# Tuning a nanobody against a DUF433 protein

The target is a DUF433 domain-containing protein from Acidobacteriota. Its binding site spans helices and loops, mixing hydrophobic side chains with polar and acidic ones.

Target sequence: MQVRGKNSVRGDSMVNMETIDWSECPLVEVKPGVQSGSPVLRGTRMPVNAIVDNFDYGLSAAEIAEQFEIAPEQVKAILTYAKSHRLAHPAR

Starting nanobody: QVQLVESGGGLVQAEGSLRLSCLVSGDTGEIISWGWYRQAPGKQREFVARIHIYQPPKYADSVRGRFTISKDNSKKTLYLQMGSLQPEDTAVYYCRLRSGREYWGQGTQVTVSS

All structures and binding effects here come from computation rather than measurement. Residues are numbered sequentially along each chain, not by an antibody scheme, and belong to the nanobody unless assigned to the target.

The starting design is our first lead. Its CDR1 and CDR2 loops gather around the target's Phe68 and Glu69, while CDR3 makes salt bridges to the target's Glu66 and Glu69.

## Tyr54Gly, Gln55Phe and Arg98Phe

This mutant has glycine in place of Tyr54 and phenylalanine in place of Gln55 and Arg98. Its predicted binding is worse than the current lead's.

No reliable pose emerges. Glycine cannot reproduce Tyr54's packing against the target's Met46, Pro47 and Phe68, and phenylalanine cannot form Arg98's salt bridges. Either loss could matter.

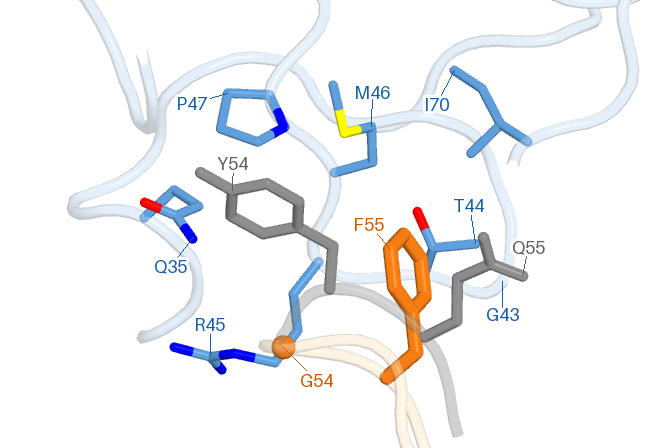
Gly54 and Phe55 overlaid on the lead's pose near target Met46 and Pro47, with old side chains gray, new ones orange and target residues blue. Each close-up shows one of several predicted models, with close polar atoms joined by dashes; the text counts only contacts that most of the models share.

## Ser33Lys and His52Tyr

Lysine in place of Ser33 and tyrosine in place of His52 seem to lower predicted affinity.

Ser33 hydrogen-bonds to the target's Glu69, and His52 to the backbone of target Phe68. The larger replacements may not fit, and the model cannot place this mutant confidently.

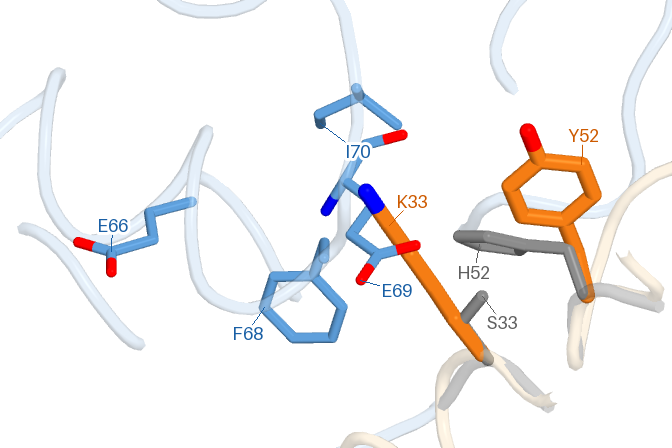
Lys33 and Tyr52 overlaid on the lead's pose near target Phe68 and Glu69.

## Ile53Arg and Gln55Arg

With arginine in place of both Ile53 and Gln55, modelled binding is stronger, and this becomes the current lead.

Position 53 makes no lasting contact before or after. Arg55 keeps Gln55's hydrogen bond to the target's Glu69 backbone and adds one to neighbouring Phe68. The pose shifts: Arg50 gains a salt bridge to target Glu69 and His52 switches to the backbone of target Gln67, while Ser33 and Tyr54 lose hydrogen bonds. Extra positive charge may suit this acidic patch.

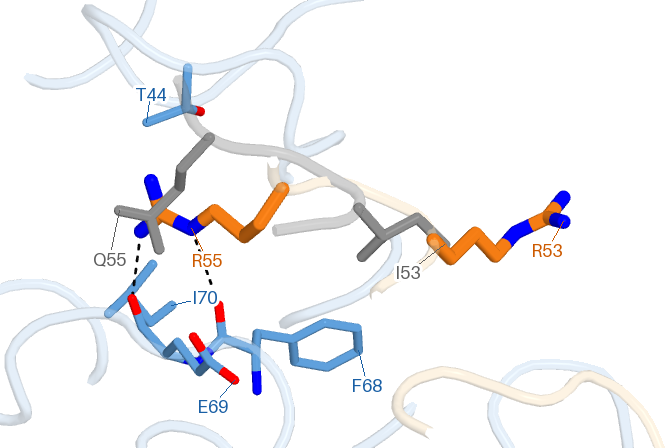
Arg55 and Arg53 with target Thr44, Phe68 and Glu69.

## Ile32Tyr, Arg98Trp and Gly100Arg

With tyrosine in place of Ile32, tryptophan in place of Arg98 and arginine in place of Gly100, the binder is predicted to outperform the current lead. All three carry forward.

Tyr32 keeps Ile32's contact with target Phe68. Trp98 trades a salt bridge to target Glu66 for packing against the target's Leu59, Gln67 and Phe68. Where glycine offered a backbone hydrogen bond, Arg100 reaches the target's Asn54 and Tyr57. As the pose shifts, Arg96 swaps its own salt bridge for a hydrogen bond to target Gln67. Broader packing plausibly outweighs the lost charge pairs.

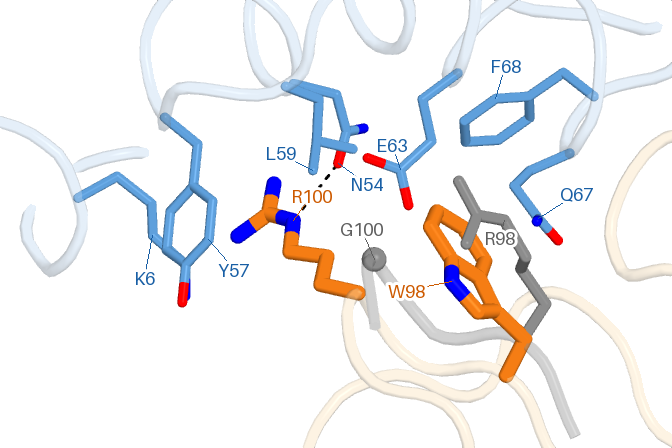
Trp98 and Arg100 with target Asn54, Tyr57, Leu59 and Phe68.

## Arg50Phe, Tyr54Trp and Arg55Tyr

Carrying phenylalanine in place of Arg50, tryptophan in place of Tyr54 and tyrosine in place of Arg55, the modelled complex appears far less stable.

Its pose is uncertain. Phenylalanine cannot form the salt bridge to target Glu69, and tryptophan may overfill Tyr54's spot beside the target's Pro47 and Ala50.

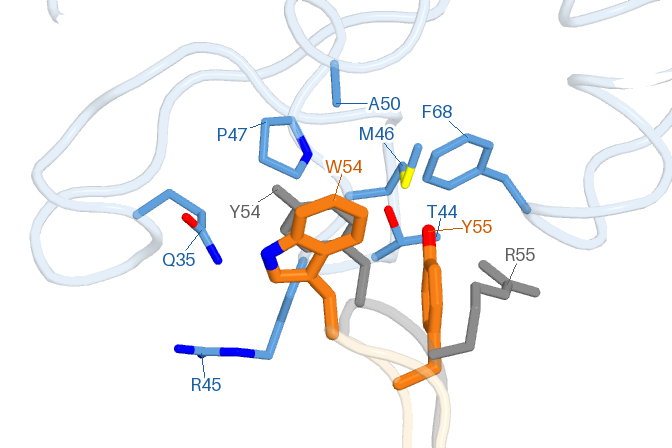
Trp54 and Tyr55 overlaid on the lead's pose near target Thr44, Pro47 and Ala50.

## Tyr54Asp and Arg96Asn

With aspartate in place of Tyr54 and asparagine in place of Arg96, predicted engagement wanes sharply.

No dependable pose is found. Burying a carboxylate against a largely nonpolar patch is probably costly, and asparagine may be too short to reach target Gln67.

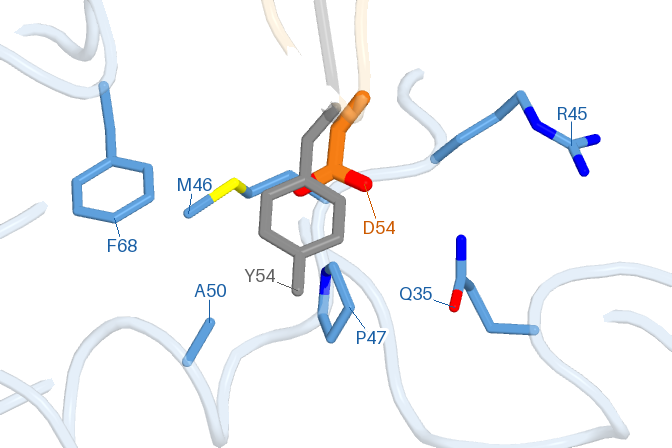
Asp54 overlaid on the lead's pose near target Met46, Pro47 and Phe68.

## Arg55Tyr and Lys58Tyr

The mutant with tyrosine in place of Arg55 and Lys58 is predicted to bind far worse than the current lead.

Both original residues only graze the target, so contacts don't explain why the pose becomes uncertain. Losing positive charge near target Glu69 is one possibility.

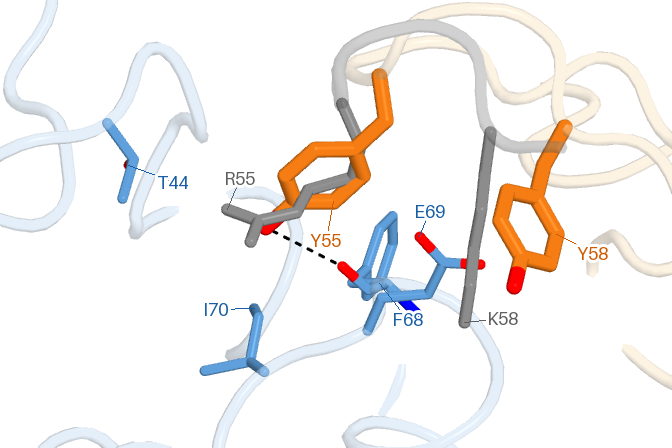
Tyr55 and Tyr58 with target Thr44, Phe68 and Glu69.

## His52Tyr and Trp98Tyr

Tyrosine in place of both His52 and Trp98 seems to leave computed affinity much lower.

The model settles on no pose. Tyrosine may disrupt His52's hydrogen bond to the target's Gln67 backbone, and it offers less surface than tryptophan to target Leu59 and Phe68.

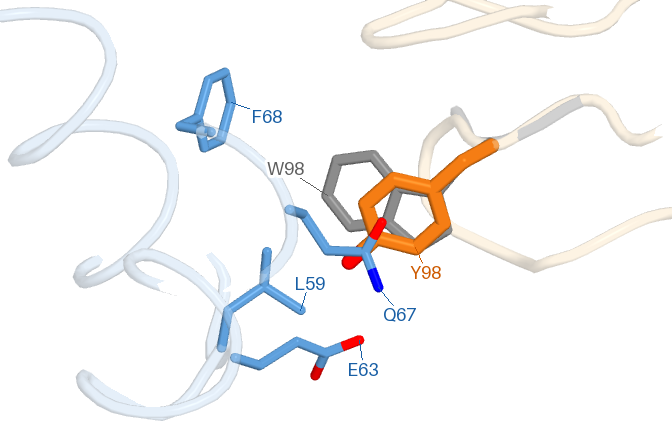
Tyr98 overlaid on the lead's pose near target Leu59, Gln67 and Phe68.

## Tyr54Asp and Arg96Met

With aspartate in place of Tyr54 and methionine in place of Arg96, predicted binding is far weaker.

Again there is no trustworthy pose. Methionine has the length asparagine lacks, but cannot donate a hydrogen bond to target Gln67. The aspartate common to both mutants could also be responsible.

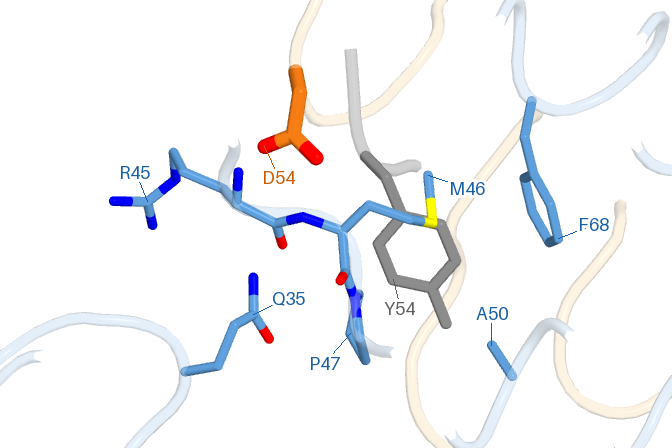
Asp54 with target Met46, Pro47 and Phe68.

## Arg55Gln and Pro57Ile

With glutamine in place of Arg55 and isoleucine in place of Pro57, the binder outperforms the current lead in the model and replaces it.

Arg55 had drifted to a glancing contact. The restored glutamine hydrogen-bonds to the backbone of the target's Phe68 and Glu69 and packs against the latter, so its shorter amide may suit the shifted pose. Neither residue at 57 holds a contact, so any effect there is presumably indirect.

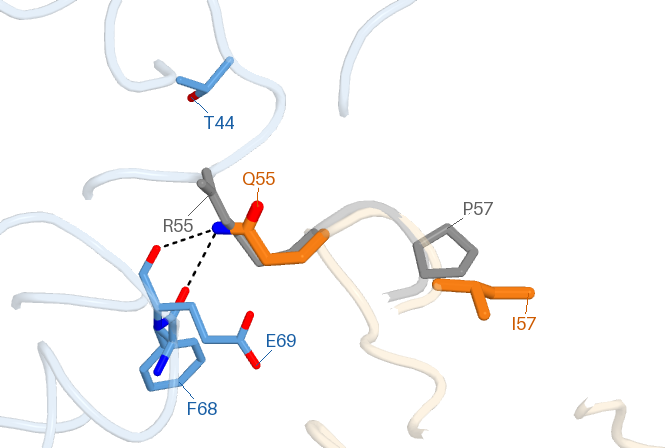
Gln55 and Ile57 with target Thr44, Phe68 and Glu69.

## Tyr32Phe and Tyr54Ile

Carrying phenylalanine in place of Tyr32 and isoleucine in place of Tyr54, the predicted complex appears much less stable.

No convincing pose remains. Position 32 loses only a hydroxyl, whereas 54 loses a flat ring that now also touches target Gln35. Hydrophobicity alone may not suffice there.

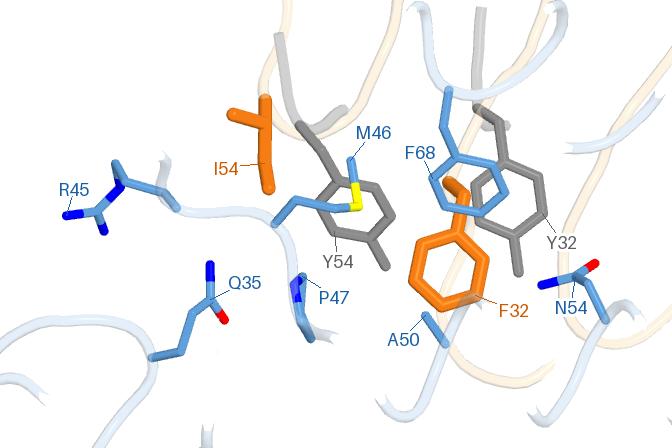
Ile54 and Phe32 with target Gln35, Pro47 and Phe68.

## Arg50Tyr and Tyr54Glu

With tyrosine in place of Arg50 and glutamate in place of Tyr54, modelled engagement falls steeply.

The pose is unresolved. The pair removes the positive partner of target Glu69 and puts an acid where a ring packed, both plausible penalties.

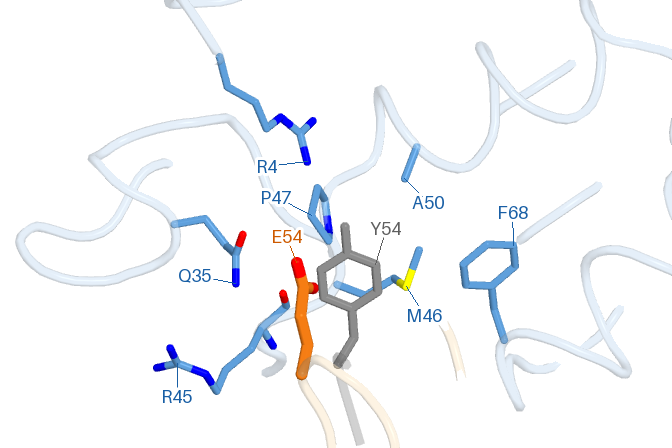
Glu54 overlaid on the lead's pose near target Met46, Pro47 and Phe68.

## Tyr54His, Arg96Pro and Arg100Pro

This mutant has histidine in place of Tyr54 and proline in place of Arg96 and Arg100. Its predicted binding is far worse.

It cannot be placed reliably. Histidine is smaller and more polar than tyrosine, while the prolines cannot donate hydrogen bonds to the target's Gln67 and Asn54 and may distort CDR3.

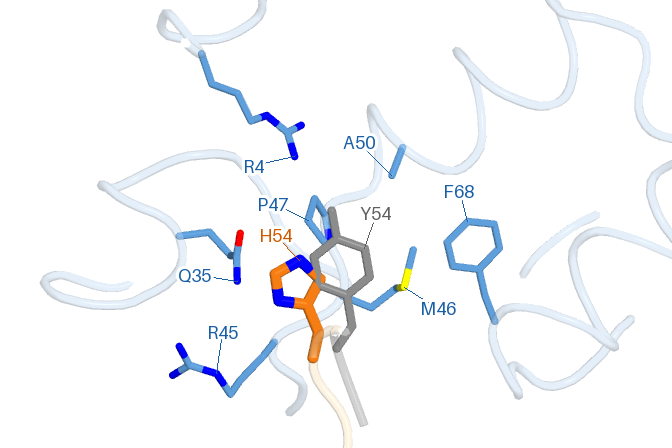
His54 overlaid on the lead's pose near target Gln35, Pro47 and Phe68.

## Tyr32Asn and Trp98Ser

Asparagine in place of Tyr32 and serine in place of Trp98 appear to cut predicted affinity heavily.

Asn32 still packs against target Phe68, but Ser98 keeps none of tryptophan's contacts. The pose shifts, costing Gln55 its hold on target Glu69 and Arg96 its bond to target Gln67, although Ser99's backbone picks up the latter. This suggests that Trp98 helps anchor the interface.

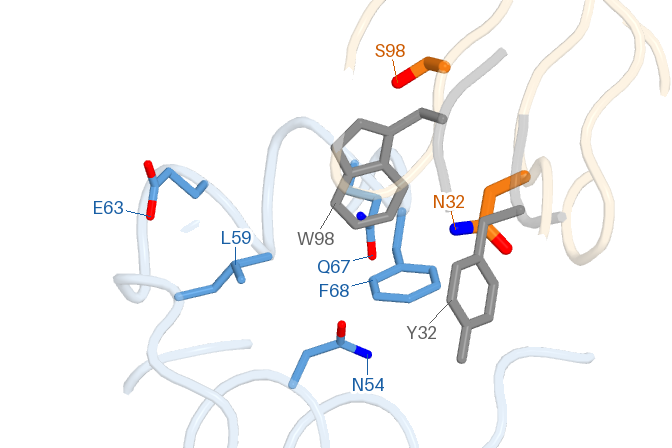
Ser98 and Asn32 with target Leu59, Gln67 and Phe68.

## Arg50Tyr, Tyr54Leu and Arg100Phe

With tyrosine in place of Arg50, leucine in place of Tyr54 and phenylalanine in place of Arg100, computed binding is much weaker.

No clear pose results. Leucine lacks Tyr54's flat face, and the new rings cannot make the salt bridge to target Glu69 or Arg100's hydrogen bond to target Asn54.

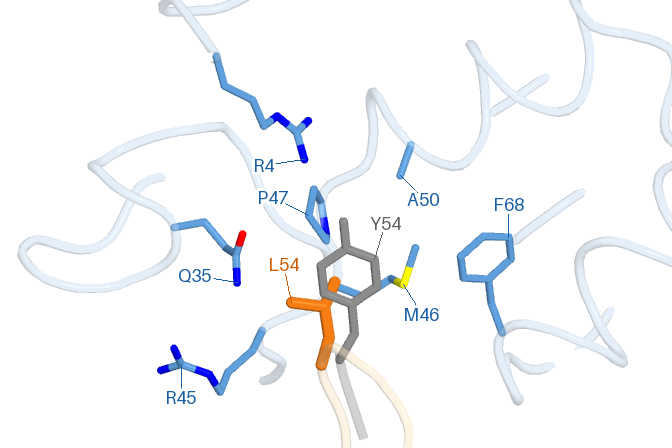
Leu54 overlaid on the lead's pose near target Met46, Pro47 and Ala50.

## Tyr32Leu and Trp98Arg

With leucine in place of Tyr32 and arginine in place of Trp98, the binder is predicted to fall far short of the current lead.

The pose is again doubtful. Two rings that pack against target Phe68 are gone, and the original arginine probably covers target Leu59 poorly.

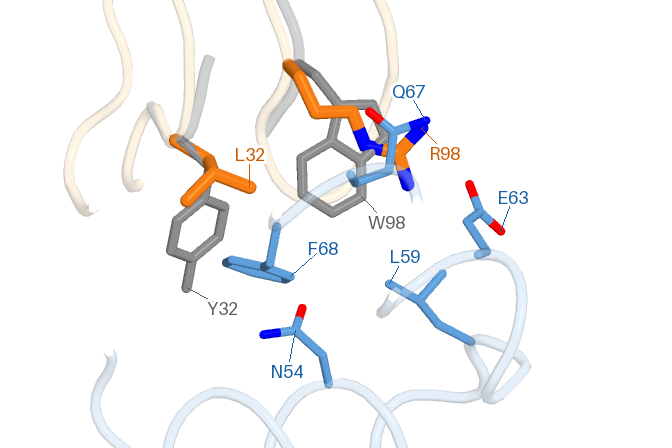
Arg98 and Leu32 overlaid on the lead's pose near target Leu59 and Phe68.

## What this target wants

The best design adds Tyr32, Arg53, Ile57, Trp98 and Arg100 to the starting nanobody, with Gln55 restored. It is predicted to bind far better than the start, with moderate confidence in the interface.

Final sequence: QVQLVESGGGLVQAEGSLRLSCLVSGDTGEIYSWGWYRQAPGKQREFVARIHRYQPIKYADSVRGRFTISKDNSKKTLYLQMGSLQPEDTAVYYCRLWSRREYWGQGTQVTVSS

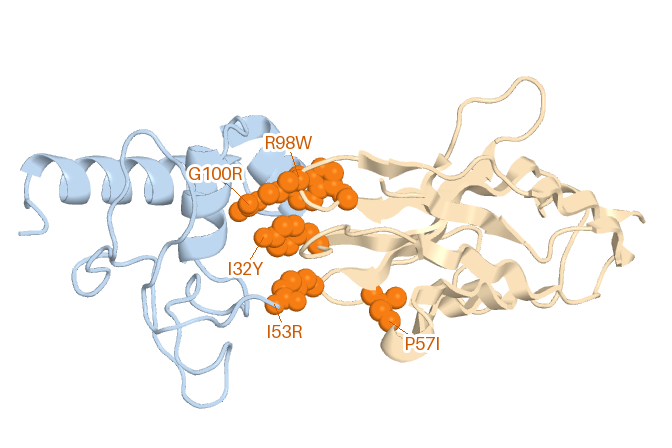
The final complex, with the target pale blue, the binder pale orange and side chains that differ from the start as orange spheres.

Every mutant combines substitutions, so the role of each position is inferred. The predictions favor rings around the target's Phe68: Tyr32, His52, Tyr54 reaching toward the target's Met46 and Pro47, and Trp98 covering target Leu59.

Around that core they favor polar partners: Arg50 for target Glu69, His52 and Gln55 for the target's backbone from Gln67 to Glu69, Arg96 for target Gln67, and Arg100 for the target's Asn54 and Tyr57.

They disfavor combinations that replace Tyr54, shrink Trp98, put tyrosine at 52 or an aromatic at 55, or strip the charge from positions 50, 96 or 100.